Redesigning a Minibinder against a Putative NAD(P)H Nitroreductase

The target is a putative NAD(P)H nitroreductase from Pseudomonadota.

Target sequence: MDAIDALISRRSAIRLVDPAPSGQALEQILTAAARAPDHGKLRPWRFILIRGDDRKRLGAVFADAMLEQDPDAPEPLVEKRRQAPLRAPLIVTVAAKVDHTHPKIPAIEQIVAAGCAAQNIMVAAGALGFGCMWKTGAPAYDPAVKQALGLAETDEIVGFLYLGTEPTEPPQVRRPEAAEFATEWTAQAAGS

Starting binder sequence: EPDYLKKFKKYSNKSLLYLIAELEYEIYYEYADGPNTGDPEDVKYLEQVKKAYEIFKKEREEQ

Here is the predicted structure of the unmutated complex.
């Protein structure tokens, strides 16, 4: 697939089923992720792969974290949270291991580098014929979820990338014109 | 009485509102591609919760 086509055609998947990316395809996707621009060569990104029965374990972590924050959380909401990781055959959690003490490289740029890696996963998966959806929500900011994933509280979960096969053609979507977000910066003529 | 109404009857109005808000976020805001890009099963479930909420809200106000 042409690189411009891969970027322009990027979309969020609606429904994901088997197969997930595996073998060489998964290796290519992760290689693309690790090619994100990285100020200071810090390699701040971490890719945590969750599949099979471990998706149920992640769901239990999500549900337990919700109940820890709110012991009175409604049962249907807790159960929905528990089931969330089962909606795709593979979840790649993208995190930033943030060095908040770095003398030159601000935390925001380390997080952006991991975000670029996450975007590269989506584009590469699409180019290989897979679907991806990027999720965050309350679990991405929960200390218990971070701890369960081996992350510090000062690290950031950039997203839970859900990966698999789209069983149906996604709907056509009208998108804003890129020019709406672009402005020419010009110097004013003196005395105009 | 439809089965989904039995399922939701044990929940307070506040709990049903939280569930509705979470479903709307996941269907329409977390995936910003367009208004009809939600999973149809999620949309159906949201409709059921909304119907249950309106029925129970009215019944509970009349007590």
């Amino acid at each position: 697939m042409d690189a411009i086509d891969a970027l322009i055609s990027r979309r969020s998947a609606i429904r994901l089923v088997d197969p997930a990316p595996s073998g060489q395809a998964l290796e290519q996707i992760l290689t693309a992720a690790a090619r994100a621009p990285d100020h200071g060569k810090l390699r701040p990104w971490r890719f945590i792969l969750i599949r099979g029965d471990d998706r149920k374990r992640l769901g239990a972590v999500f549900a337990d974290a919700m109940l820890e924050q709110d012991p009175d959380a409604p049962e249907p909401l807790v159960e929905k949270r528990r089931q969330a990781p089962l909606r795709a055959p593979l979840i790649v959690t993208v995190a930033a291991k943030v060095d908040h003490t770095h003398p030159k490289i601000p935390a925001i740029e380390q997080i952006v580098a991991a975000g670029c890696a996450a975007q590269n996963i989506m584009v590469a998966a699409g180019a290989l014929g897979f679907g991806c959806m990027w999720k965050t929500g309350a679990p991405a900011y929960d200390p218990a979820v971070k701890q369960a994933l081996g992350l510090a509280e000062t690290d950031e979960i950039v997203g839970f990338l859900y990966l698999g096969t789209e069983p149906t053609e996604p709907p056509q979507v009208r998108r804003p014109e890129a020019a709406e977000f672009a402005t020419e910066w010009t110097a004013q003529a003196a005395g105009s | 009485e439809p089965d989904y109404l039995k399922k939701f009857k044990k929940y307070s109005n506040k709990s049903l509102l939280y569930l509705i808000a979470e479903l709307e976020y996941e269907i329409y805001y977390e995936y910003a591609d367009g208004p009809n890009t939600g999973d149809p099963e999620d949309v159906k479930y949201l409709e059921q919760v909304k119907k249950a909420y309106e029925i129970f809200k009215k019944e509970r106000e009349e007590q």

Every structure and outcome below was computed, not measured: the effect of each edit was inferred from how a structure prediction model scored the interface, and whether any of these designs really binds is unknown.

All told, the mutant carrying Leu19→Pro, Thr37→Phe and Asp39→Leu was predicted to bind the target about as strongly as the starting design. Leu19, in the binder's second helix, had rested against the target's Pro76 and Leu77; Pro19 touched Met66, Ala73, Pro74 and Leu77 instead. In the loop that follows, Phe37 kept Thr37's contact with the target's Ile14 and added Pro171 and Val173. Leu39 gave up Asp39's salt bridge with the target's Arg87 and lay against Ile14 and Arg15. The added nonpolar contact may have offset the lost charge pairing. The starting design was kept.

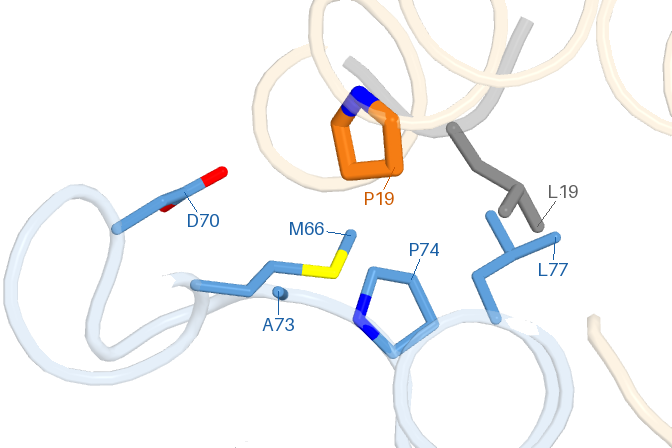
Close-up of Leu19→Pro, with the old side chain gray, the new one orange and the target's Met66, Asp70, Ala73, Pro74 and Leu77 blue. Here and below, any dashes link polar atoms that lie close in one sampled model; the text goes by what most predictions agree on, which may be fewer bonds.

The pair Tyr11→Ile and Thr37→Leu is worth a look, because it was not expected to move binding to the target. Tyr11, in a loop near the start of the binder, had hydrogen-bonded to the target's Glu75 and rested on Pro76; Ile11 kept only the Pro76 contact. Leu37 left the target's Ile14 and settled on Pro171. The lost hydrogen bond perhaps mattered little, since a nonpolar side chain still covered the proline. The starting design remained the best design so far.

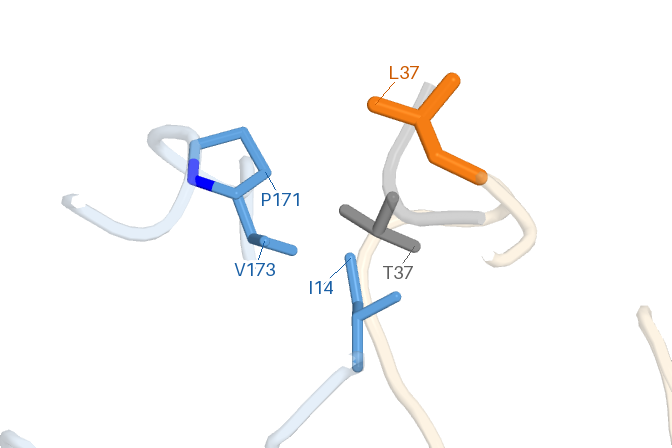
Close-up of Thr37→Leu beside the target's Ile14, Pro171 and Val173.

The effect of Ser15→Phe with Glu30→Tyr on predicted binding was strongly detrimental. Both positions are in the second helix. Ser15 had sat against the target's Pro74, and Glu30 against Lys135. The model did not place this mutant reliably, so there are no new contacts to compare. One possible reason is that Tyr30 lacked the negative charge Glu30 had held near a lysine, but Ser15 changed as well and the two effects cannot be separated. Neither edit was carried forward.

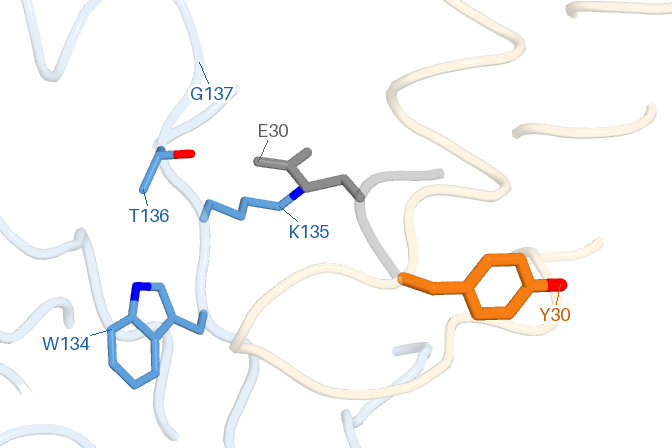
Close-up of Glu30→Tyr, laid onto the earlier design's pose, with the target's Trp134, Lys135, Thr136 and Gly137.

Flagging Leu23→Phe, Asp39→Glu and Asp42→Glu: the prediction was probably looser than the best design so far. Phe23, in the second helix, still lay against the target's Lys80, as Leu23 had. Glu39 lost Asp39's salt bridge with Arg87 and rested on Arg15. Glu42, in the third helix, kept the salt bridge with Arg87 and added one with Lys80. The contacts do not settle the matter. The pairing lost at 39 is a candidate, yet Asp39→Leu had lost it too without a net cost in its own mutant. The starting design still stood.

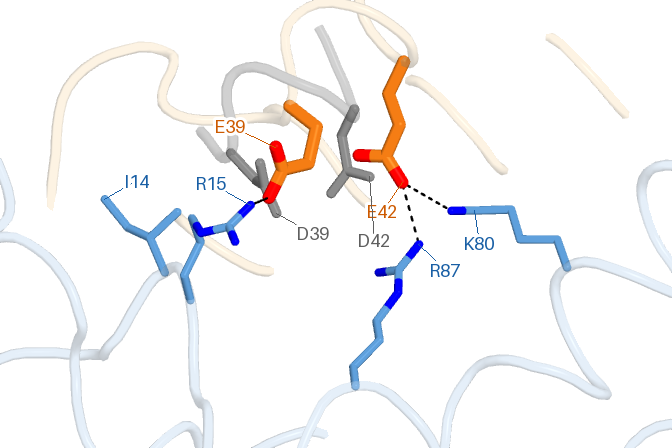
Close-up of Asp39→Glu and Asp42→Glu near the target's Ile14, Arg15, Lys80 and Arg87.

The predicted binding of the Leu19→Met, Glu22→Phe mutant outperformed that of the best design so far. Met19 kept the contacts with the target's Pro76 and Leu77 and added Pro74. One helical turn on, Glu22 had touched Leu77 and paired with Arg81; Phe22 gave up that salt bridge but lay across Met66, Leu77 and Arg81. A large aromatic ring probably suits this mostly nonpolar patch better than a charged side chain, though the two edits were not tested apart. Both were carried forward.

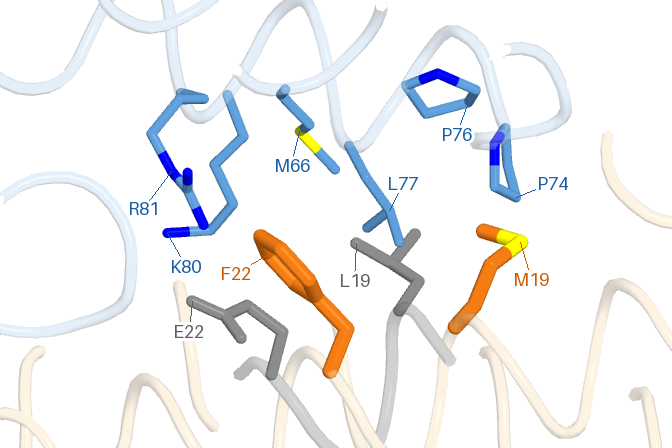
Close-up of Leu19→Met and Glu22→Phe with the target's Met66, Pro74, Pro76, Leu77, Lys80 and Arg81.

For the Glu26→Ala, Glu30→Pro, Tyr31→Lys mutant, predicted affinity for the target fell far below that of the best design so far. Glu26 had formed a salt bridge with the target's Lys80, Glu30 had lain along Lys135, Thr136 and Gly137, and Tyr31, at the start of the loop, had covered Met133 and Lys135. The new pose was too uncertain to read contacts from. Charge offers a likely reason: two acidic side chains were removed and a lysine added, all close to target lysines. The best design so far did not change.

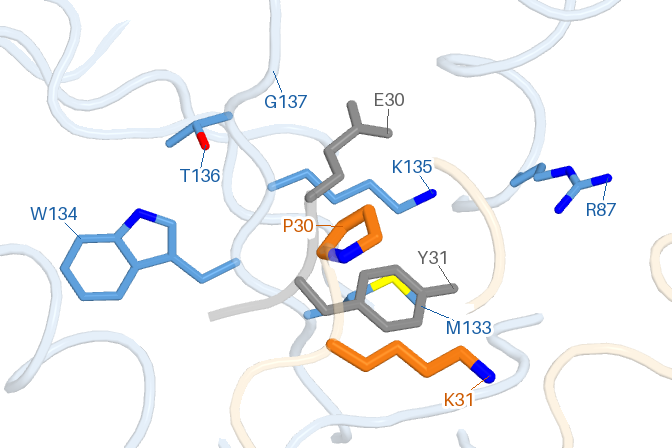
Close-up of Glu30→Pro and Tyr31→Lys near the target's Arg87, Met133, Trp134, Lys135, Thr136 and Gly137.

All told, the Asp33→Ala, Tyr45→Phe mutant was predicted to bind the target more weakly. Asp33, in the loop, had made salt bridges with the target's Arg10 and Arg175 and hydrogen bonds to Ser12. Ala33 kept only a hydrogen bond from its own backbone to Ser12. Phe45, in the third helix, gained contact with Pro76 and Lys80, where Tyr45 had made only slight contact with Pro76. The likeliest cost was the charge lost opposite two arginines. Asp33 and Tyr45 were both retained.

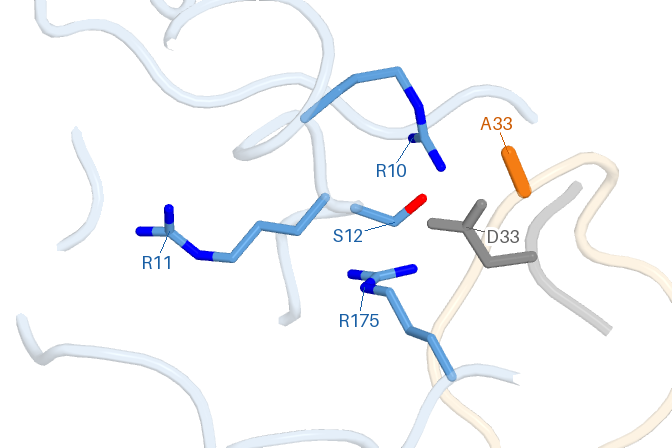
Close-up of Asp33→Ala with the target's Arg10, Arg11, Ser12 and Arg175.

The set Ser15→Asp, Met19→Phe and Phe22→Ser is worth a look, because it was predicted to impair binding to the target badly. Ser15 had only brushed the target's Pro74, while Met19 and Phe22 covered Pro74, Pro76, Leu77 and Met66. The model again gave no dependable placement. Ser22 is small and polar, so it probably could not fill the space of the phenylalanine, but the mutant does not show how much each edit contributed. The design with Met19 and Phe22 was kept.

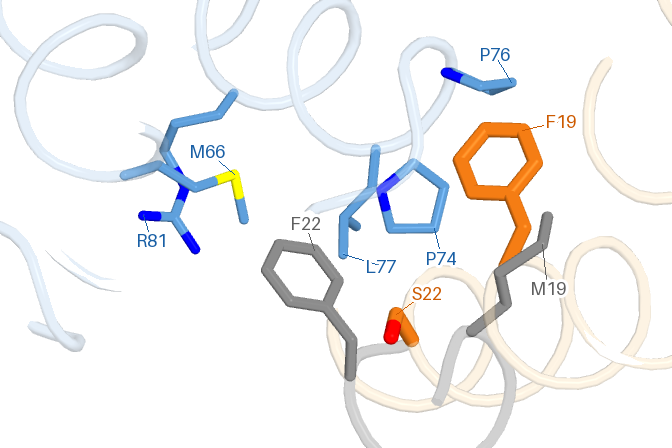
Close-up of Met19→Phe and Phe22→Ser with the target's Met66, Pro74, Pro76, Leu77 and Arg81.

The effect of Phe8→Leu, Gly38→Pro and Glu41→Asp on predicted binding was strongly favorable. Position 8, in the first helix, had no steady contact with the target before or after. Pro38, in the loop, grazed Ile14 much as Gly38 had. Asp41, in the third helix, formed a salt bridge with the target's Arg15 that Glu41 had not made, and Thr37 regained its contact with Ile14. The new charge pair may have helped, but these changes look small beside so large a predicted gain. All three edits were carried forward.

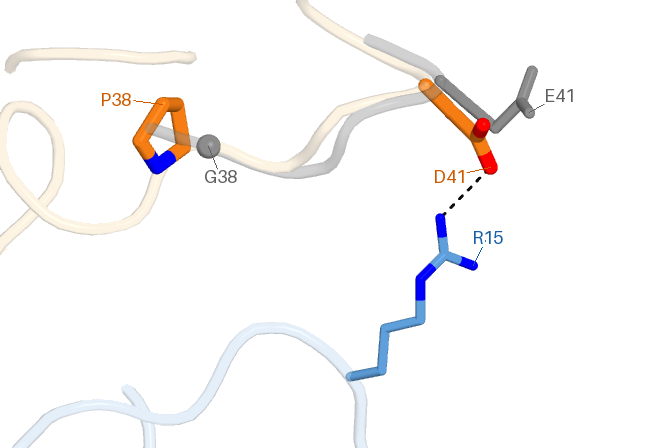
Close-up of Glu41→Asp and Gly38→Pro with the target's Arg15.

Flagging Glu26→Ser, Pro38→Ile and Asp41→Glu: the prediction was probably looser than the best design so far. Ser26 made only slight contact with the target's Lys80 and lost Glu26's salt bridge. Glu41 lost the salt bridge with Arg15, although it carries the same charge as Asp41. Ile38 met Ile14 about as lightly as Pro38 had. The loss of two charge pairs is a reasonable explanation. Glu26, Pro38 and Asp41 stayed in place.

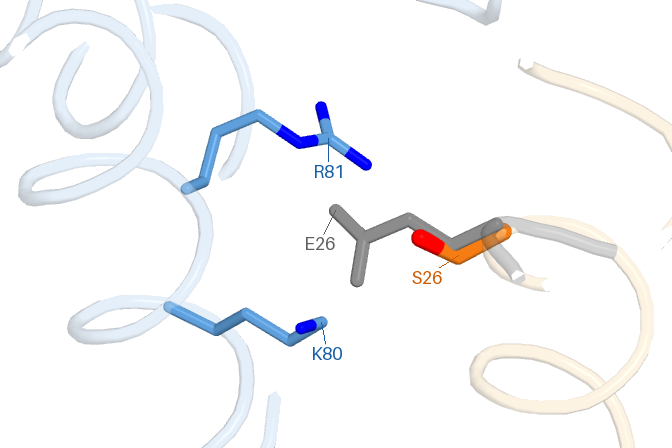
Close-up of Glu26→Ser with the target's Lys80 and Arg81.

The predicted binding of the Glu30→Trp, Pro38→Val, Asp39→Phe mutant fell far short of that of the best design so far. Glu30 had paired with the target's Lys135 and shared a backbone hydrogen bond with Thr136; Trp30 kept only contact with Thr136 and Gly137. Val38 still touched its surroundings lightly. Phe39 gained Met133, Lys135 and Tyr162 but lost Asp39's salt bridges with Arg15 and Arg87. Glu26's pairing with Lys80 went too. The added aromatic contact apparently did not make up for so much lost charge pairing. None of these edits was kept.

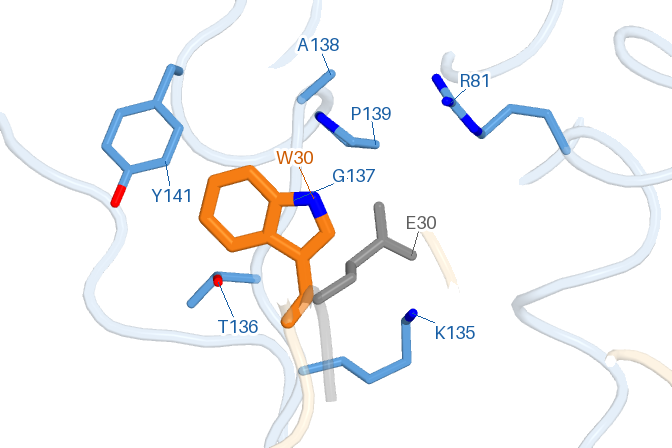
Close-up of Glu30→Trp with the target's Arg81, Lys135, Thr136, Gly137, Ala138, Pro139 and Tyr141.

For the Phe22→His, Glu30→Asp, Asp42→Glu mutant, predicted affinity for the target fell relative to the best design so far. His22 hydrogen-bonded to the target's Arg81 and touched Leu77 but lost Met66. Asp30 kept the salt bridge with Lys135 and the backbone hydrogen bond with Thr136, with less side-chain contact around them. Glu42 kept its salt bridges with Lys80 and Arg87. The smaller, more polar ring at 22 may have cost nonpolar contact. The best design so far was unchanged.

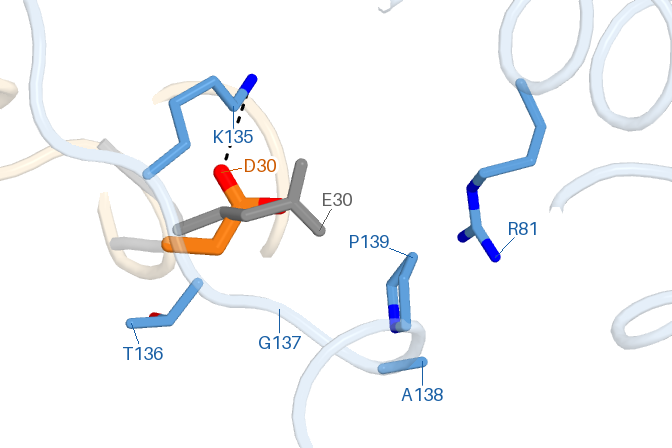
Close-up of Glu30→Asp with the target's Arg81, Lys135, Thr136, Gly137, Ala138 and Pro139.

All told, the Ile27→Thr, Asn36→Asp, Thr37→Asn mutant was predicted to bind the target more strongly. Position 27, in the second helix, had no steady contact with the target in either version. Asp36 rested on the target's Val173 as Asn36 had, and Asn37 on Ile14 as Thr37 had. Elsewhere, Glu30 lost its side-chain contact with Thr136, and Ala32 its contact with Trp134. The contacts therefore do not explain the gain. The three edits were carried forward together.

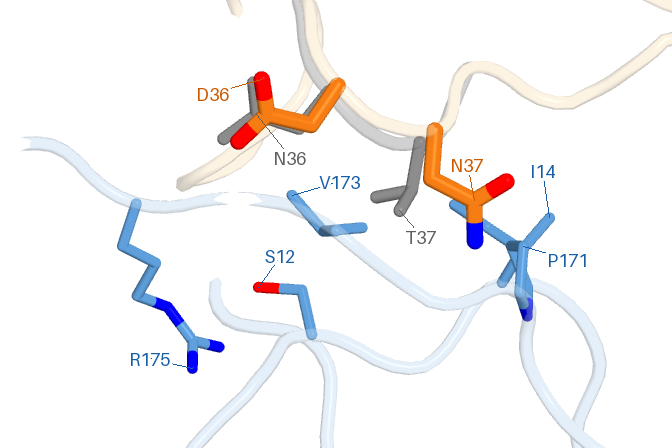
Close-up of Thr37→Asn and Asn36→Asp with the target's Ser12, Ile14, Pro171, Val173 and Arg175.

The set Tyr31→Gln, Asn37→Leu and Asp39→Lys is worth a look, because it was predicted to impair binding to the target severely. Tyr31 had lain against the target's Met133 and Lys135; Gln31 touched that region only loosely. Leu37 moved from Ile14 to Pro171. Lys39 replaced an acid that had paired with Arg15 and Arg87, and put a positive charge close to Arg87. That repulsion is a likely part of the loss, though three edits came together. Tyr31, Asn37 and Asp39 were retained.

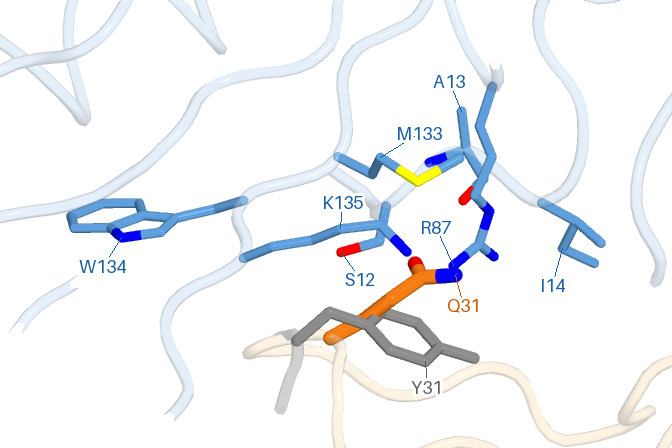
Close-up of Tyr31→Gln with the target's Ser12, Ala13, Ile14, Arg87, Met133, Trp134 and Lys135.

The effect of Tyr11→Leu, Leu23→Ala and Glu30→Asp on predicted binding was strongly detrimental. Leu11 stayed on the target's Pro76. Ala23 lost all steady contact, where Leu23 had touched Leu77 and Lys80. Asp30 kept the salt bridge with Lys135 and the backbone hydrogen bonds with Thr136, but not the side-chain contact with Lys135 and Gly137. Alanine was probably too small to reach the target at 23. The edits were set aside.

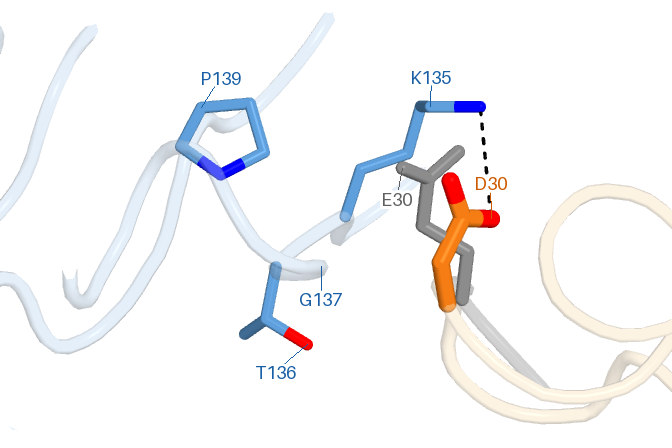
Close-up of Glu30→Asp with the target's Lys135, Thr136, Gly137 and Pro139.

The overall best was therefore the design that gained Ile27→Thr, Asn36→Asp and Thr37→Asn on top of the earlier Leu19→Met, Glu22→Phe, Phe8→Leu, Gly38→Pro and Glu41→Asp. It was predicted to bind far better than the starting design.

Final binder sequence: EPDYLKKLKKYSNKSLLYMIAFLEYETYYEYADGPDNPDPDDVKYLEQVKKAYEIFKKEREEQ

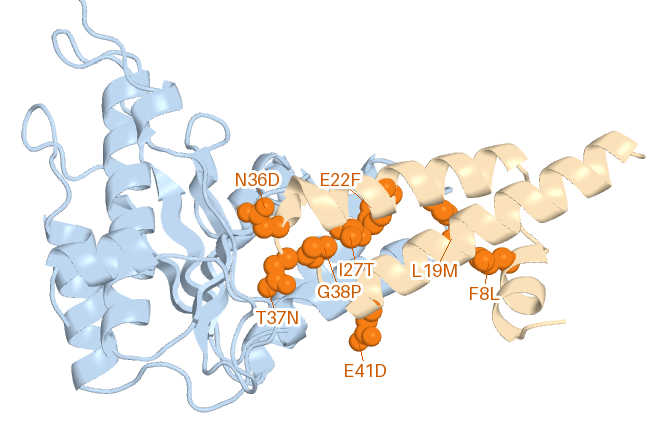
The whole final complex, with the target pale blue, the binder pale orange and the side chains that differ from the start shown as orange spheres.

What does this target want from a binder? No edit was tested alone, so these lessons are what the predictions favor, not settled rules. On the second helix, they favor nonpolar side chains at 19, 22 and 23, facing the target's Met66, Pro74, Pro76 and Leu77. Met19 and Phe22 arrived together in a gain, while serine or histidine at 22 and alanine at 23 appeared only in weaker mutants. Size alone is no guide, since phenylalanine at 19 or 23 also came with losses.

Farther along, the target is rich in positive charge, and the predictions favor acids that meet it: Glu26 for Lys80, Glu30 for Lys135, Asp33 for Arg10, Asp39 and Asp41 for Arg15, and Asp39 and Asp42 for Arg87. Every replacement at 26, 30 and 33 came in a weaker mutant. Even aspartate at 30, which kept the charge, did so twice. At 39, leucine was tolerated once, but glutamate, phenylalanine and lysine all came with losses. Tyr31, over Met133 and Lys135, is best kept aromatic, as lysine and glutamine there accompanied large losses.

Position 11 seems to need only a nonpolar surface for Pro76, and 37 accepted several side chains. Above all, avoid placing lysine beside the target's lysines and arginines, or small polar residues in the nonpolar patch.